# A nanobody and an alphaproteobacterial ATPase, side chain by side chain

Our target is an ATPase from Alphaproteobacteria, or possibly one domain of it: MSDEFPEGPFAGPRGGALEGDPVRKSQELMRRNLTKRFYKDVTVELRDEGHVVLLDGRQVKTPGKVTLALPDARLAEAVAAEWRAQKTHIDPGVMHLTRIVNSGIEAVPAKHAEVADDIAGYAGTDLLCYRAQSPERLVLQQARHWDPVLAWAEETFGARFILAGGVMHVAQPPHSLEAIRAAVRAYDSLHLAALHTATTLTGSVLLALALTQGHLTPDAVWAAAFVDENWNAELWGADAEALQTRALKRQEFDAAAFVLGIG

Our starting binder is this nanobody: EVQLVESGGGLVQPGRSLTLSCAASGFVVEFHGVGWYRQAPGKQRELVAAITDGEIRYIDSVRGRFTISRDNAKNSIYLQMNSLRPEDTALYYCARLNRDDYDLSRPTYWGQGTQVTVSS

Modelled complex:
């Protein structure tokens, strides 16, 4: 077994044992051994490879030791802001932009087609296609949020989808799936990393594409992604833990939306 | 199409070790929450271990004995099981988690399972 965090704060998955809240939290902190903040000044500089982030003059690198160089100064400054905001310890869990750009620079380029197909595969089981059959008010809420996106997808990509009720799987038309696959494959690795994040957080490649192409705002996408949960909270009250989890996921979603808005 | 194929189960004596493997296709393991679940005879399927974007989780009864890992190059997920006990006897399933890395109770995709039997 190698050393915990041997390559810096972003090496590997963030680890921890999860058993009971007090014991779990203590063990997670000890086993993670978050890196203490070792830098004072964070700057951005344009170099031959792009905009780089510097920690006391030293370049930030990905976990695999590739220089973190970005094509856009706004993105580089936003990443730099994440590094400036760290307190006594560097916490990768709140550095959403840094994690997305690491993936876009290091992981996605070698597997571009596979990642694109992973994202596009959501079209076959897209959230927007699985409809409540009752109660009528929920059905109408789903239609209000989701039907316009399906109409937009047909107009934009020529992609029609079949709606399913209940738990029955419905095979989607092959030409629709291929249209979405082609659209997703056209994005570069950085956008693809952010698109993957938006797709997995919402459960819908159609919502993620609507976000990316400016059809919906981030707020509208988020509302559409959580129609069922918002309906349940309206009826039964919100679970505090679920709301906290969603708020954390919203921060990650906003980071993905920021990346998708550049270029 | 998403597929998960488990292997490596078998009959072992208490105290011994076993490594379960799960070959995944149709998605990129690196970018998803994944986990191992088990179902003992007459019981409900339960989480054993999971890797999510931000953490690795284990149930209390396997902590310190089991290690979940993945090999992104092989698109595979592993469960190293040490110090096996009779109560670890179960059908073990590999799973891809739903859209919420923090909701480990409802994974979307399952493998067929591989039997682990711990008996003298």
């Amino acid at each position: 077994m190698s050393d915990e965090f041997p390559e810096g704060p972003f090496a590997g998955p963030r680890g921890g044992a999860l058993e009971g809240d007090p014991v779990r939290k203590s063990q997670e902190l000890m086993r993670r051994n978050l890196t203490k903040r070792f830098y004072k000044d964070v700057t951005v500089e344009l170099r031959d490879e792009g905009h780089v982030v510097l920690l006391d003059g030293r370049q930030v690198k990905t976990p695999g030791k590739v220089t973190l160089a970005l094509p856009d100064a706004r993105l580089a400054e936003a990443v730099a802001a994440e590094w400036r905001a760290q307190k006594t310890h560097i916490d990768p869990g709140v550095m959403h932009l840094t994690r997305i750009v690491n993936s876009g620079i290091e992981a996605v380029p070698a597997k571009h087609a596979e990642v694109a197909d992973d994202i596009a595969g959501y079209a076959g089981t897209d959230l927007l296609c699985y409809r409540a059959q009752s109660p009528e008010r929920l059905v109408l809420q789903q239609a209000r949020h989701w039907d316009p996106v399906l109409a937009w997808a047909e107009e934009t990509f020529g992609a029609r989808f079949i709606l399913a009720g209940g738990v029955m799987h419905v095979a989607q038309p092959p030409h629709s799936l291929e249209a979405i696959r082609a659209a997703v494959r056209a994005y570069d690795s950085l956008h693809l990393a952010a698109l993957h994040t938006a797709t997995t957080l919402t459960g819908s490649v159609l919502l993620a594409l609507a976000l990316t192409q400016g059809h919906l705002t981030p707020d509208a996408v988020w509302a559409a992604a959580f129609v069922d949960e918002n309906w349940n909270a309206e009826l039964w009250g919100a679970d505090a833990e679920a709301l906290q989890t969603r708020a954390l996921k919203r921060q990650e979603f906003d980071a993905a939306a920021f990346v998708l808005g550049i270029g | 199409e998403v597929q998960l194929v488990e292997s490596g189960g078998g009959l072992v004596q208490p105290g011994r070790s076993l490594t379960l493997s799960c070959a995944a296709s149709g998605f990129v393991v690196e970018f998803h929450g994944v986990g191992w679940y088990r179902q003992a005879p007459g019981k409900q399927r339960e989480l054993v271990a999971a890797i999510t974007d931000g953490e690795i989780r284990y149930i209390d009864s396997v902590r310190g004995r089991f290690t979940i890992s993945r090999d992104n190059a092989k698109n595979s997920i592993y469960l190293q099981m040490n110090s096996l006990r009779p109560e670890d006897t179960a059908l073990y399933y590999c799973a891809r988690l739903n859209r919420d890395d923090y909701d480990l109770s409802r994974p979307t995709y399952w493998g067929q399972g591989t039997q682990v039997t711990v008996s003298s």

Every structure and binding outcome here is computed, and none is measured. Residues are numbered sequentially along each chain, so set aside the usual antibody schemes.

## The site

The target offers several helices and a short strand running from Arg14 to Leu18. The binder's CDR1 lies against target Val115, Asp118 and His196, while CDR2 sits by the strand and CDR3 reaches toward target Glu229 and Lys249. Keep in mind that each chain has its own Arg99.

We compare each mutant with the baseline, meaning the best design so far.

## Where the loops meet the helices and strand

We begin with p.Phe31Tyr/p.Arg99Lys, which, per the model, probably lowers affinity. Binder Phe31 rests against target Ala107, Val108, Val115 and His196. Binder Arg99 forms a salt bridge with target Glu229 and hydrogen-bonds to the backbone of Thr202 and Ala225. The mutant cannot be placed reliably, so we can only speculate that the hydroxyl suits a greasy patch poorly, or that lysine cannot reproduce arginine's hydrogen bonds.

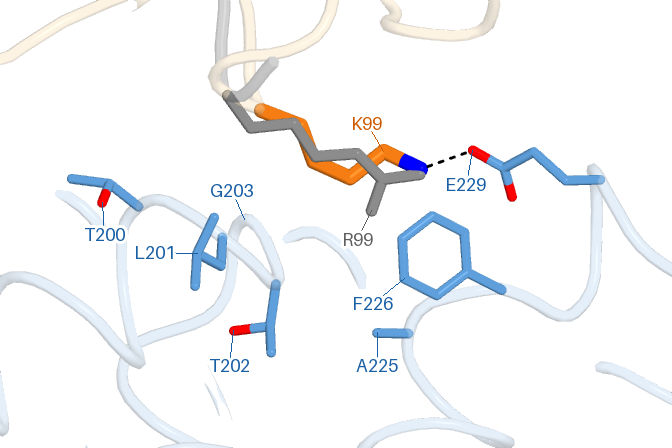
Here is p.Arg99Lys, old side chain gray and new one orange, with target residues including Thr202, Ala225 and Glu229 in blue. Only one of the repeated predictions is pictured each time, with dashes for its possible hydrogen bonds; the text goes by what most predictions agree on, which may be fewer bonds.

The model says p.Phe27Tyr/p.Gly54Val weakens the interface. In the baseline, binder Phe27 only grazes target Asp118, and Gly54 only grazes target Arg14. Both substitutions add bulk, but without a trustworthy structure the contacts cannot explain the loss. We keep the starting design.

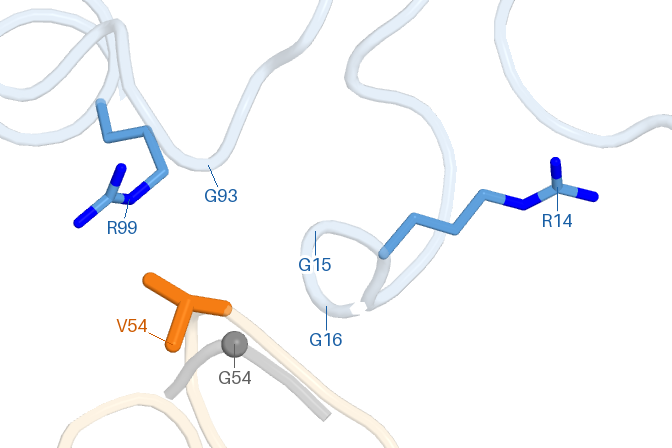
We see p.Gly54Val with target Arg14, Gly15, Gly16, Gly93 and Arg99.

According to the prediction, the p.Arg57Tyr mutant binds better than the baseline. Binder Arg57, in CDR2, leans on target Leu18, whereas the tyrosine finds no consistent partner. The binder also shifts, and its Tyr102 stops packing against target Lys249. We have traded a flexible cation for an aromatic ring, but these contacts do not explain the gain. Tyr57 joins the baseline.

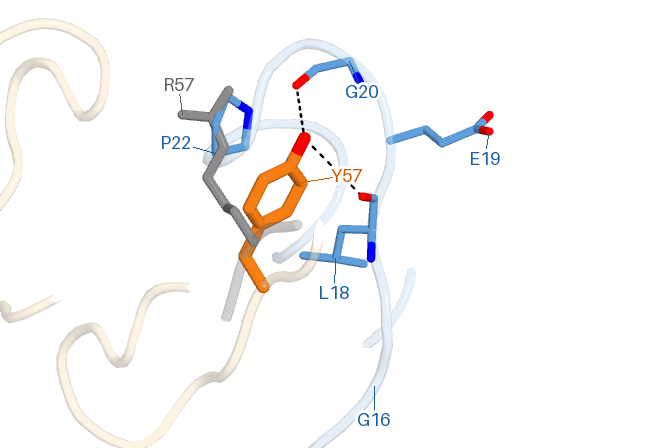
This is p.Arg57Tyr beside target Leu18, Glu19 and Pro22.

Within the binder, p.Phe31Leu/p.Gly54Val is predicted to increase affinity greatly. Leu31 keeps the phenylalanine's contacts with target Val115 and His196 but gives up Ala107 and Val108. Val54 settles against target Pro92 and Arg99, where glycine has no side chain to offer. As the binder moves, its Glu55 meets target Leu18, its Asp53 escapes the like charge of target Glu252, and its Arg99 exchanges the Glu229 salt bridge for contact with target Thr200.

Added nonpolar packing plausibly helps. Remember, though, that Val54 loses when paired with Tyr27, and neither substitution here is tested alone. We carry both forward.

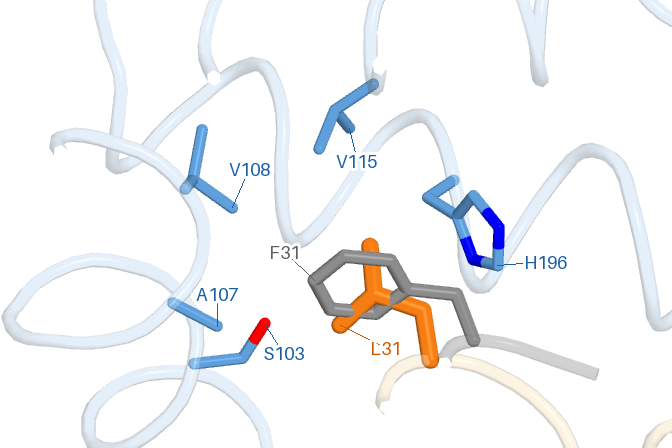
Around p.Phe31Leu are target Ala107, Val108, Val115 and His196.

Incorporating p.His32Tyr/p.Gly33Val is expected to boost affinity. Like the histidine, binder Tyr32 packs against and hydrogen-bonds to target Asp118 and His196. Position 33 has no steady contact either way. The binder resettles, bringing its Val28 onto target Lys111, Glu30 onto Ala107 and Ile51 onto Pro13. It loses the Glu55 contact with target Leu18, along with hydrogen bonds from its Val28 backbone to Asp118 and its Arg96 to Tyr122. The benefit may lie in how the loops sit, and both substitutions enter the baseline.

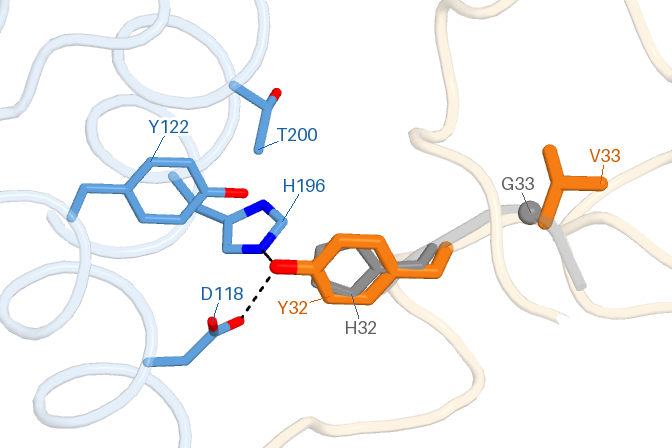
We see p.His32Tyr/p.Gly33Val with target Asp118, Tyr122, His196 and Thr200.

## Around target Glu252, Arg99 and His196

Looking at p.Arg99Tyr/p.Tyr102Arg, the predicted binding verdict is unfavorable. Binder Arg99 now lies against target Arg99, despite their like charges, and hydrogen-bonds to target Ser103. Tyrosine instead touches target Thr200 and hydrogen-bonds to Glu252. Binder Tyr102 spreads across target Gln27, Thr245, Leu248 and Lys249, while arginine keeps only Lys249 and adds a salt bridge to Glu252. Perhaps the new polar bonds cannot repay the lost ring packing. The baseline stays.

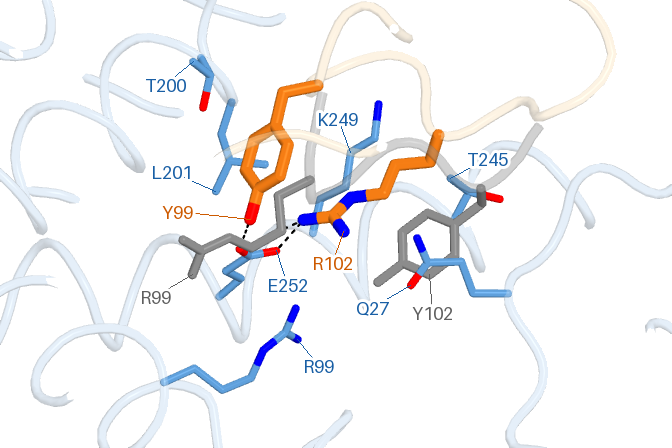
This is p.Arg99Tyr/p.Tyr102Arg among target Arg99, Thr200, Thr245, Lys249 and Glu252.

Per the model, p.Tyr32Trp/p.Ile56Glu probably lowers affinity. Binder Trp32 retains the tyrosine's contacts and adds target Tyr122 and Thr200. Now look at CDR2. Ile56 lies along target Pro13, Arg14 and Gly15, and its backbone pairs with those of Arg14 and Gly16. Glu56 keeps only the Pro13 contact, and binder Tyr57 loses the contact it has by now made with target Leu18. Glutamate favors strands less than isoleucine does, so lost pairing may outweigh the larger ring. We keep neither.

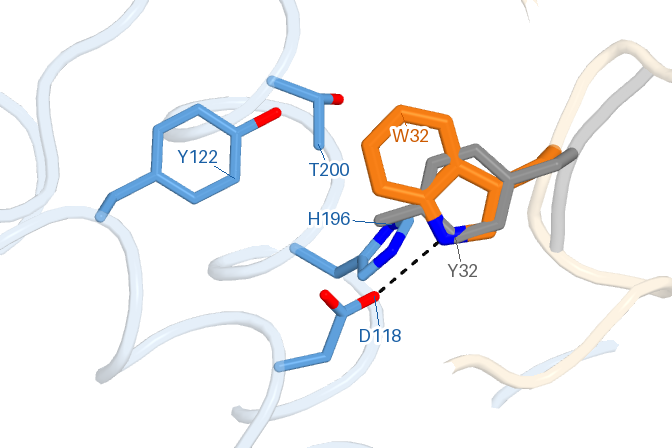
Around p.Tyr32Trp are target Asp118, Tyr122, His196 and Thr200.

The model says p.Asp53Gly weakens the interface severely. Binder Asp53 forms a salt bridge with target Arg99, and with glycine there, no convincing complex emerges. This substitution comes alone, so we can assign the loss to it. The missing charge is the likely reason, although glycine may also loosen CDR2. Asp53 stays.

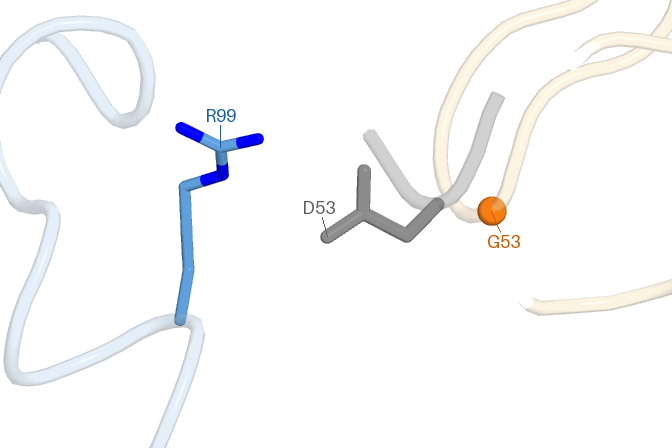
Here is p.Asp53Gly opposite target Arg99.

According to the prediction, the p.Gly26Gln/p.Leu31Val mutant binds far worse than the baseline. Binder Gly26 just brushes target Asp118, while Leu31 rests on target Val115 and His196. The mutant's placement is uncertain. Valine may be too short for that patch, or glutamine may disfavor a backbone shape that glycine allows. We drop both.

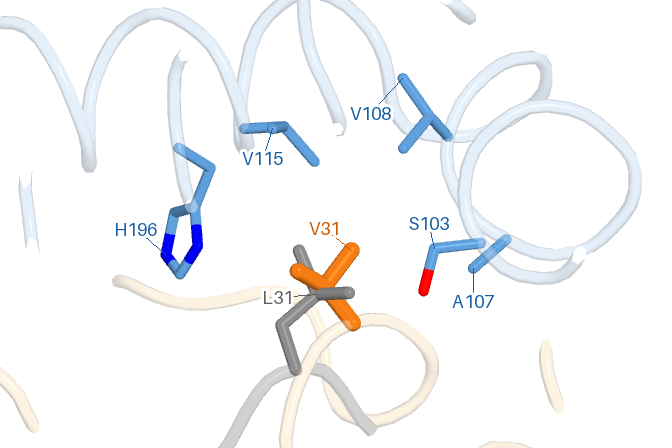
We see p.Leu31Val with target Ala107, Val108, Val115 and His196.

## The target's strand edge and the Lys249 patch

Within the binder, p.Tyr32Asn/p.Ile56Thr leaves predicted affinity about the same. The small Asn32 hardly reaches target Asp118 and His196. Thr56, branched like isoleucine, keeps the strand pairing and adds a hydrogen bond to the target's Arg14 backbone. The binder shifts, so that its Arg96 bonds to target Asp118 and Tyr122 while its Glu30 loses a salt bridge to target Lys111. Gains and losses seem to cancel, and the baseline stands.

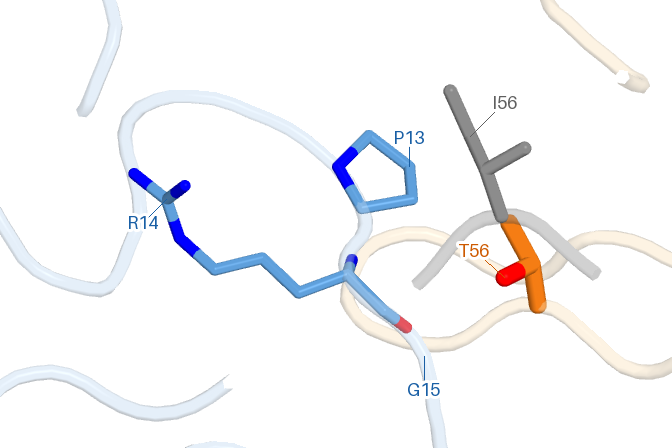
This is p.Ile56Thr alongside target Pro13, Arg14 and Gly15.

Incorporating p.Ile56Thr/p.Tyr102Phe is expected to reduce affinity. Binder Thr56 again touches target Pro13 and bonds to the Arg14 backbone, but this time the pairing between backbones is gone. Phe102, lacking the hydroxyl, holds target Thr245 and Lys249 and lets go of Gln27 and Leu248. Either loss could matter, and a new salt bridge from binder Arg99 to target Glu252 apparently does not compensate. Neither substitution is kept.

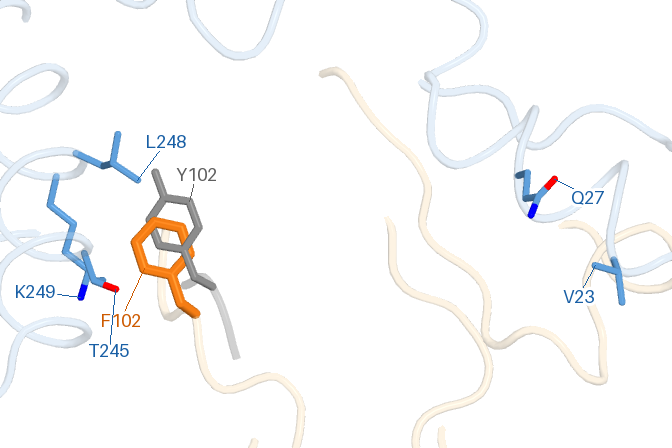
Around p.Tyr102Phe are target Gln27, Thr245, Leu248 and Lys249.

For p.Asn98Phe/p.Tyr102Phe, the computed binding verdict is unfavorable. Binder Asn98 sits against target Thr200, which Phe98 merely skims. Phe102 leaves the tyrosine's patch for a glancing contact with target Arg24, and binder Arg99 loses its hydrogen bond to target Ser103. This more hydrophobic CDR3 seems to fit less closely, so we set it aside.

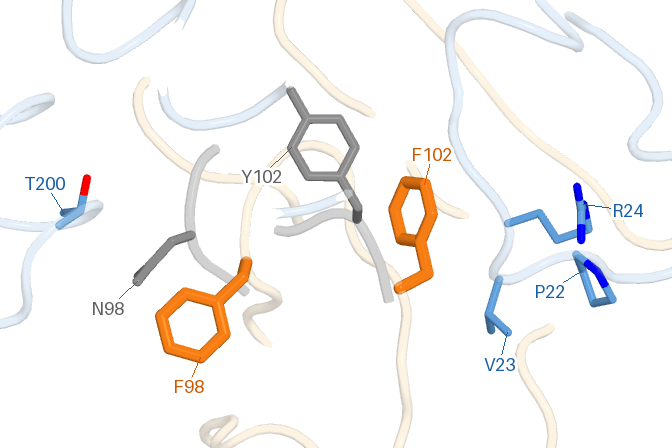
With the old binder laid onto the new pose, p.Asn98Phe/p.Tyr102Phe appears beside target Pro22, Val23, Arg24 and Thr200.

## CDR3 and its charged surroundings

Per the model, p.Tyr58Val/p.Arg99Asp probably lowers affinity a great deal. The backbone of binder Tyr58 pairs with target Gly16 and Leu18. You might expect an aspartate at binder position 99 to welcome target Arg99, but target Glu252 is also nearby. With no dependable structure, we cannot separate disturbed strand pairing from a misplaced charge. The baseline holds.

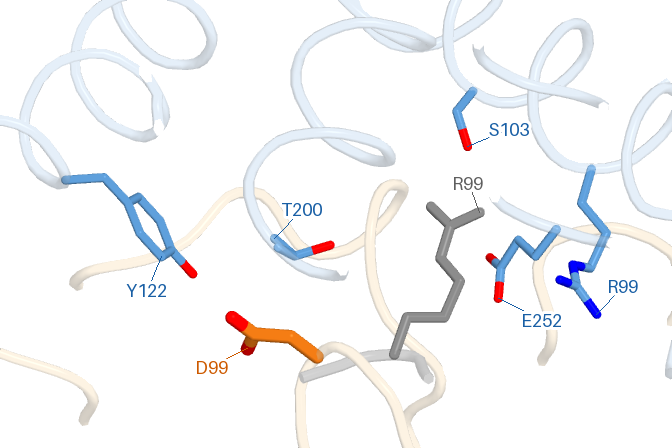
Here is the binder's p.Arg99Asp with target Arg99, Ser103, Thr200 and Glu252.

The model says p.Arg99Lys/p.Asp103Ile weakens the interface. Binder Lys99 leaves target Arg99 and Ser103 for a salt bridge with Glu252. Binder Asp103 lightly touches target Val23, whereas isoleucine finds no lasting partner, and binder Tyr102 slips off target Leu248. Again, a bridge to Glu252 seems insufficient to offset what is lost, and we keep neither substitution.

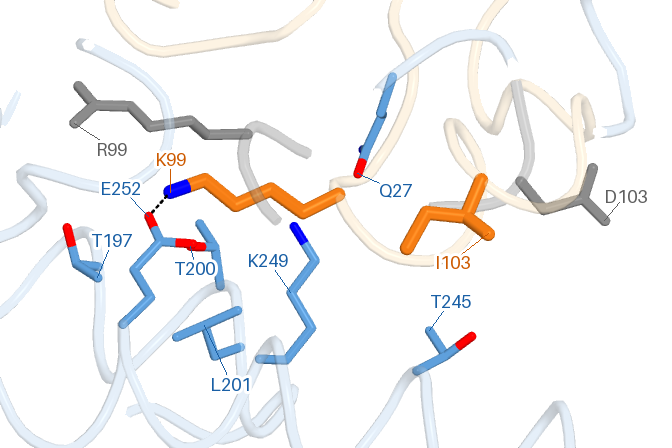
We see p.Arg99Lys/p.Asp103Ile, the old binder overlaid on the new pose, near target Gln27, Thr200, Lys249 and Glu252.

According to the prediction, the p.Ile56Glu/p.Tyr102Leu mutant binds worse than the baseline. Binder Glu56 makes only faint contact with target Pro13 through Gly16, without isoleucine's backbone pairing. Leu102 gains a backbone hydrogen bond to target Ser26 but retains only Lys249 from the tyrosine's patch. Thinner contact at both places plausibly explains the result, and the baseline is unchanged.

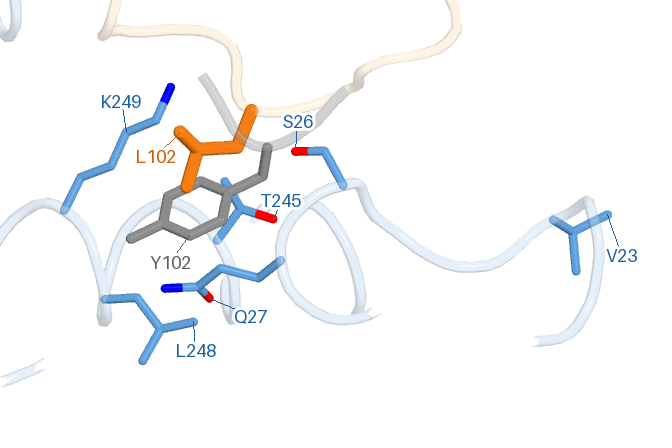
This is p.Tyr102Leu among target Ser26, Gln27, Thr245, Leu248 and Lys249.

Within the binder, p.Val28Met/p.Asp100Arg decreases predicted affinity sharply. Binder Val28 nestles against target Lys111 and Val115, and Asp100 touches target Leu201 close to Glu252. Reversing that charge looks attractive, but it adds a long cation to a region that already holds both Arg99 residues. Methionine might also crowd CDR1. The mutant has no well-defined binding position, so these remain guesses, and we drop both.

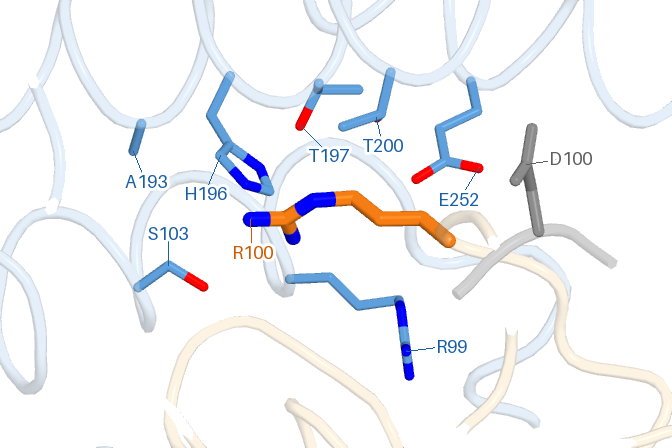
Around p.Asp100Arg are target Arg99, His196, Thr200 and Glu252.

## The whole interface

The best design overall carries p.Phe31Leu/p.His32Tyr/p.Gly33Val/p.Gly54Val/p.Arg57Tyr. Its interface is confidently modelled, and it is predicted to bind far better than the start.

Here is its sequence: EVQLVESGGGLVQPGRSLTLSCAASGFVVELYVVGWYRQAPGKQRELVAAITDVEIYYIDSVRGRFTISRDNAKNSIYLQMNSLRPEDTALYYCARLNRDDYDLSRPTYWGQGTQVTVSS

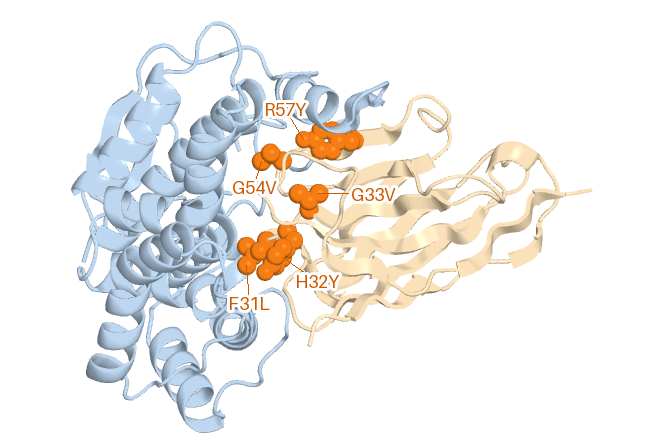
The whole complex shows the target in pale blue and the binder in pale orange, with side chains that differ from the start as orange spheres.

So what does this target want? In CDR1, the predictions favor nonpolar Val28 and Leu31 against target Val115, with Glu30 beside target Lys111. They favor Tyr32, accompanied by Val33, bonding to target Asp118 and His196, although Asn32 with Thr56 does about as well.

In CDR2, they favor acidic Asp53 facing target Arg99 and aromatic Tyr57, the choices supported by single substitutions. In this complex, Tyr57 lies against target Leu18, Ser26, Leu29 and Met30. Small, nonpolar Val54 meets target Phe10, Pro92 and Arg99, while the backbones of Ile56 and Tyr58 pair with the target's strand.

In CDR3, they favor keeping polar Asn98, Arg99 and Asp100, with the Tyr102 ring spanning target Gln27, Thr245, Leu248 and Lys249.

The predictions argue against glycine at binder position 53. On the less certain evidence of paired substitutions, they also disfavor valine at 31, glutamate at 56, and charge reversals at 99 or 100. Broadly, they favor preserving packing and strand pairing over trading either for a salt bridge to target Glu252.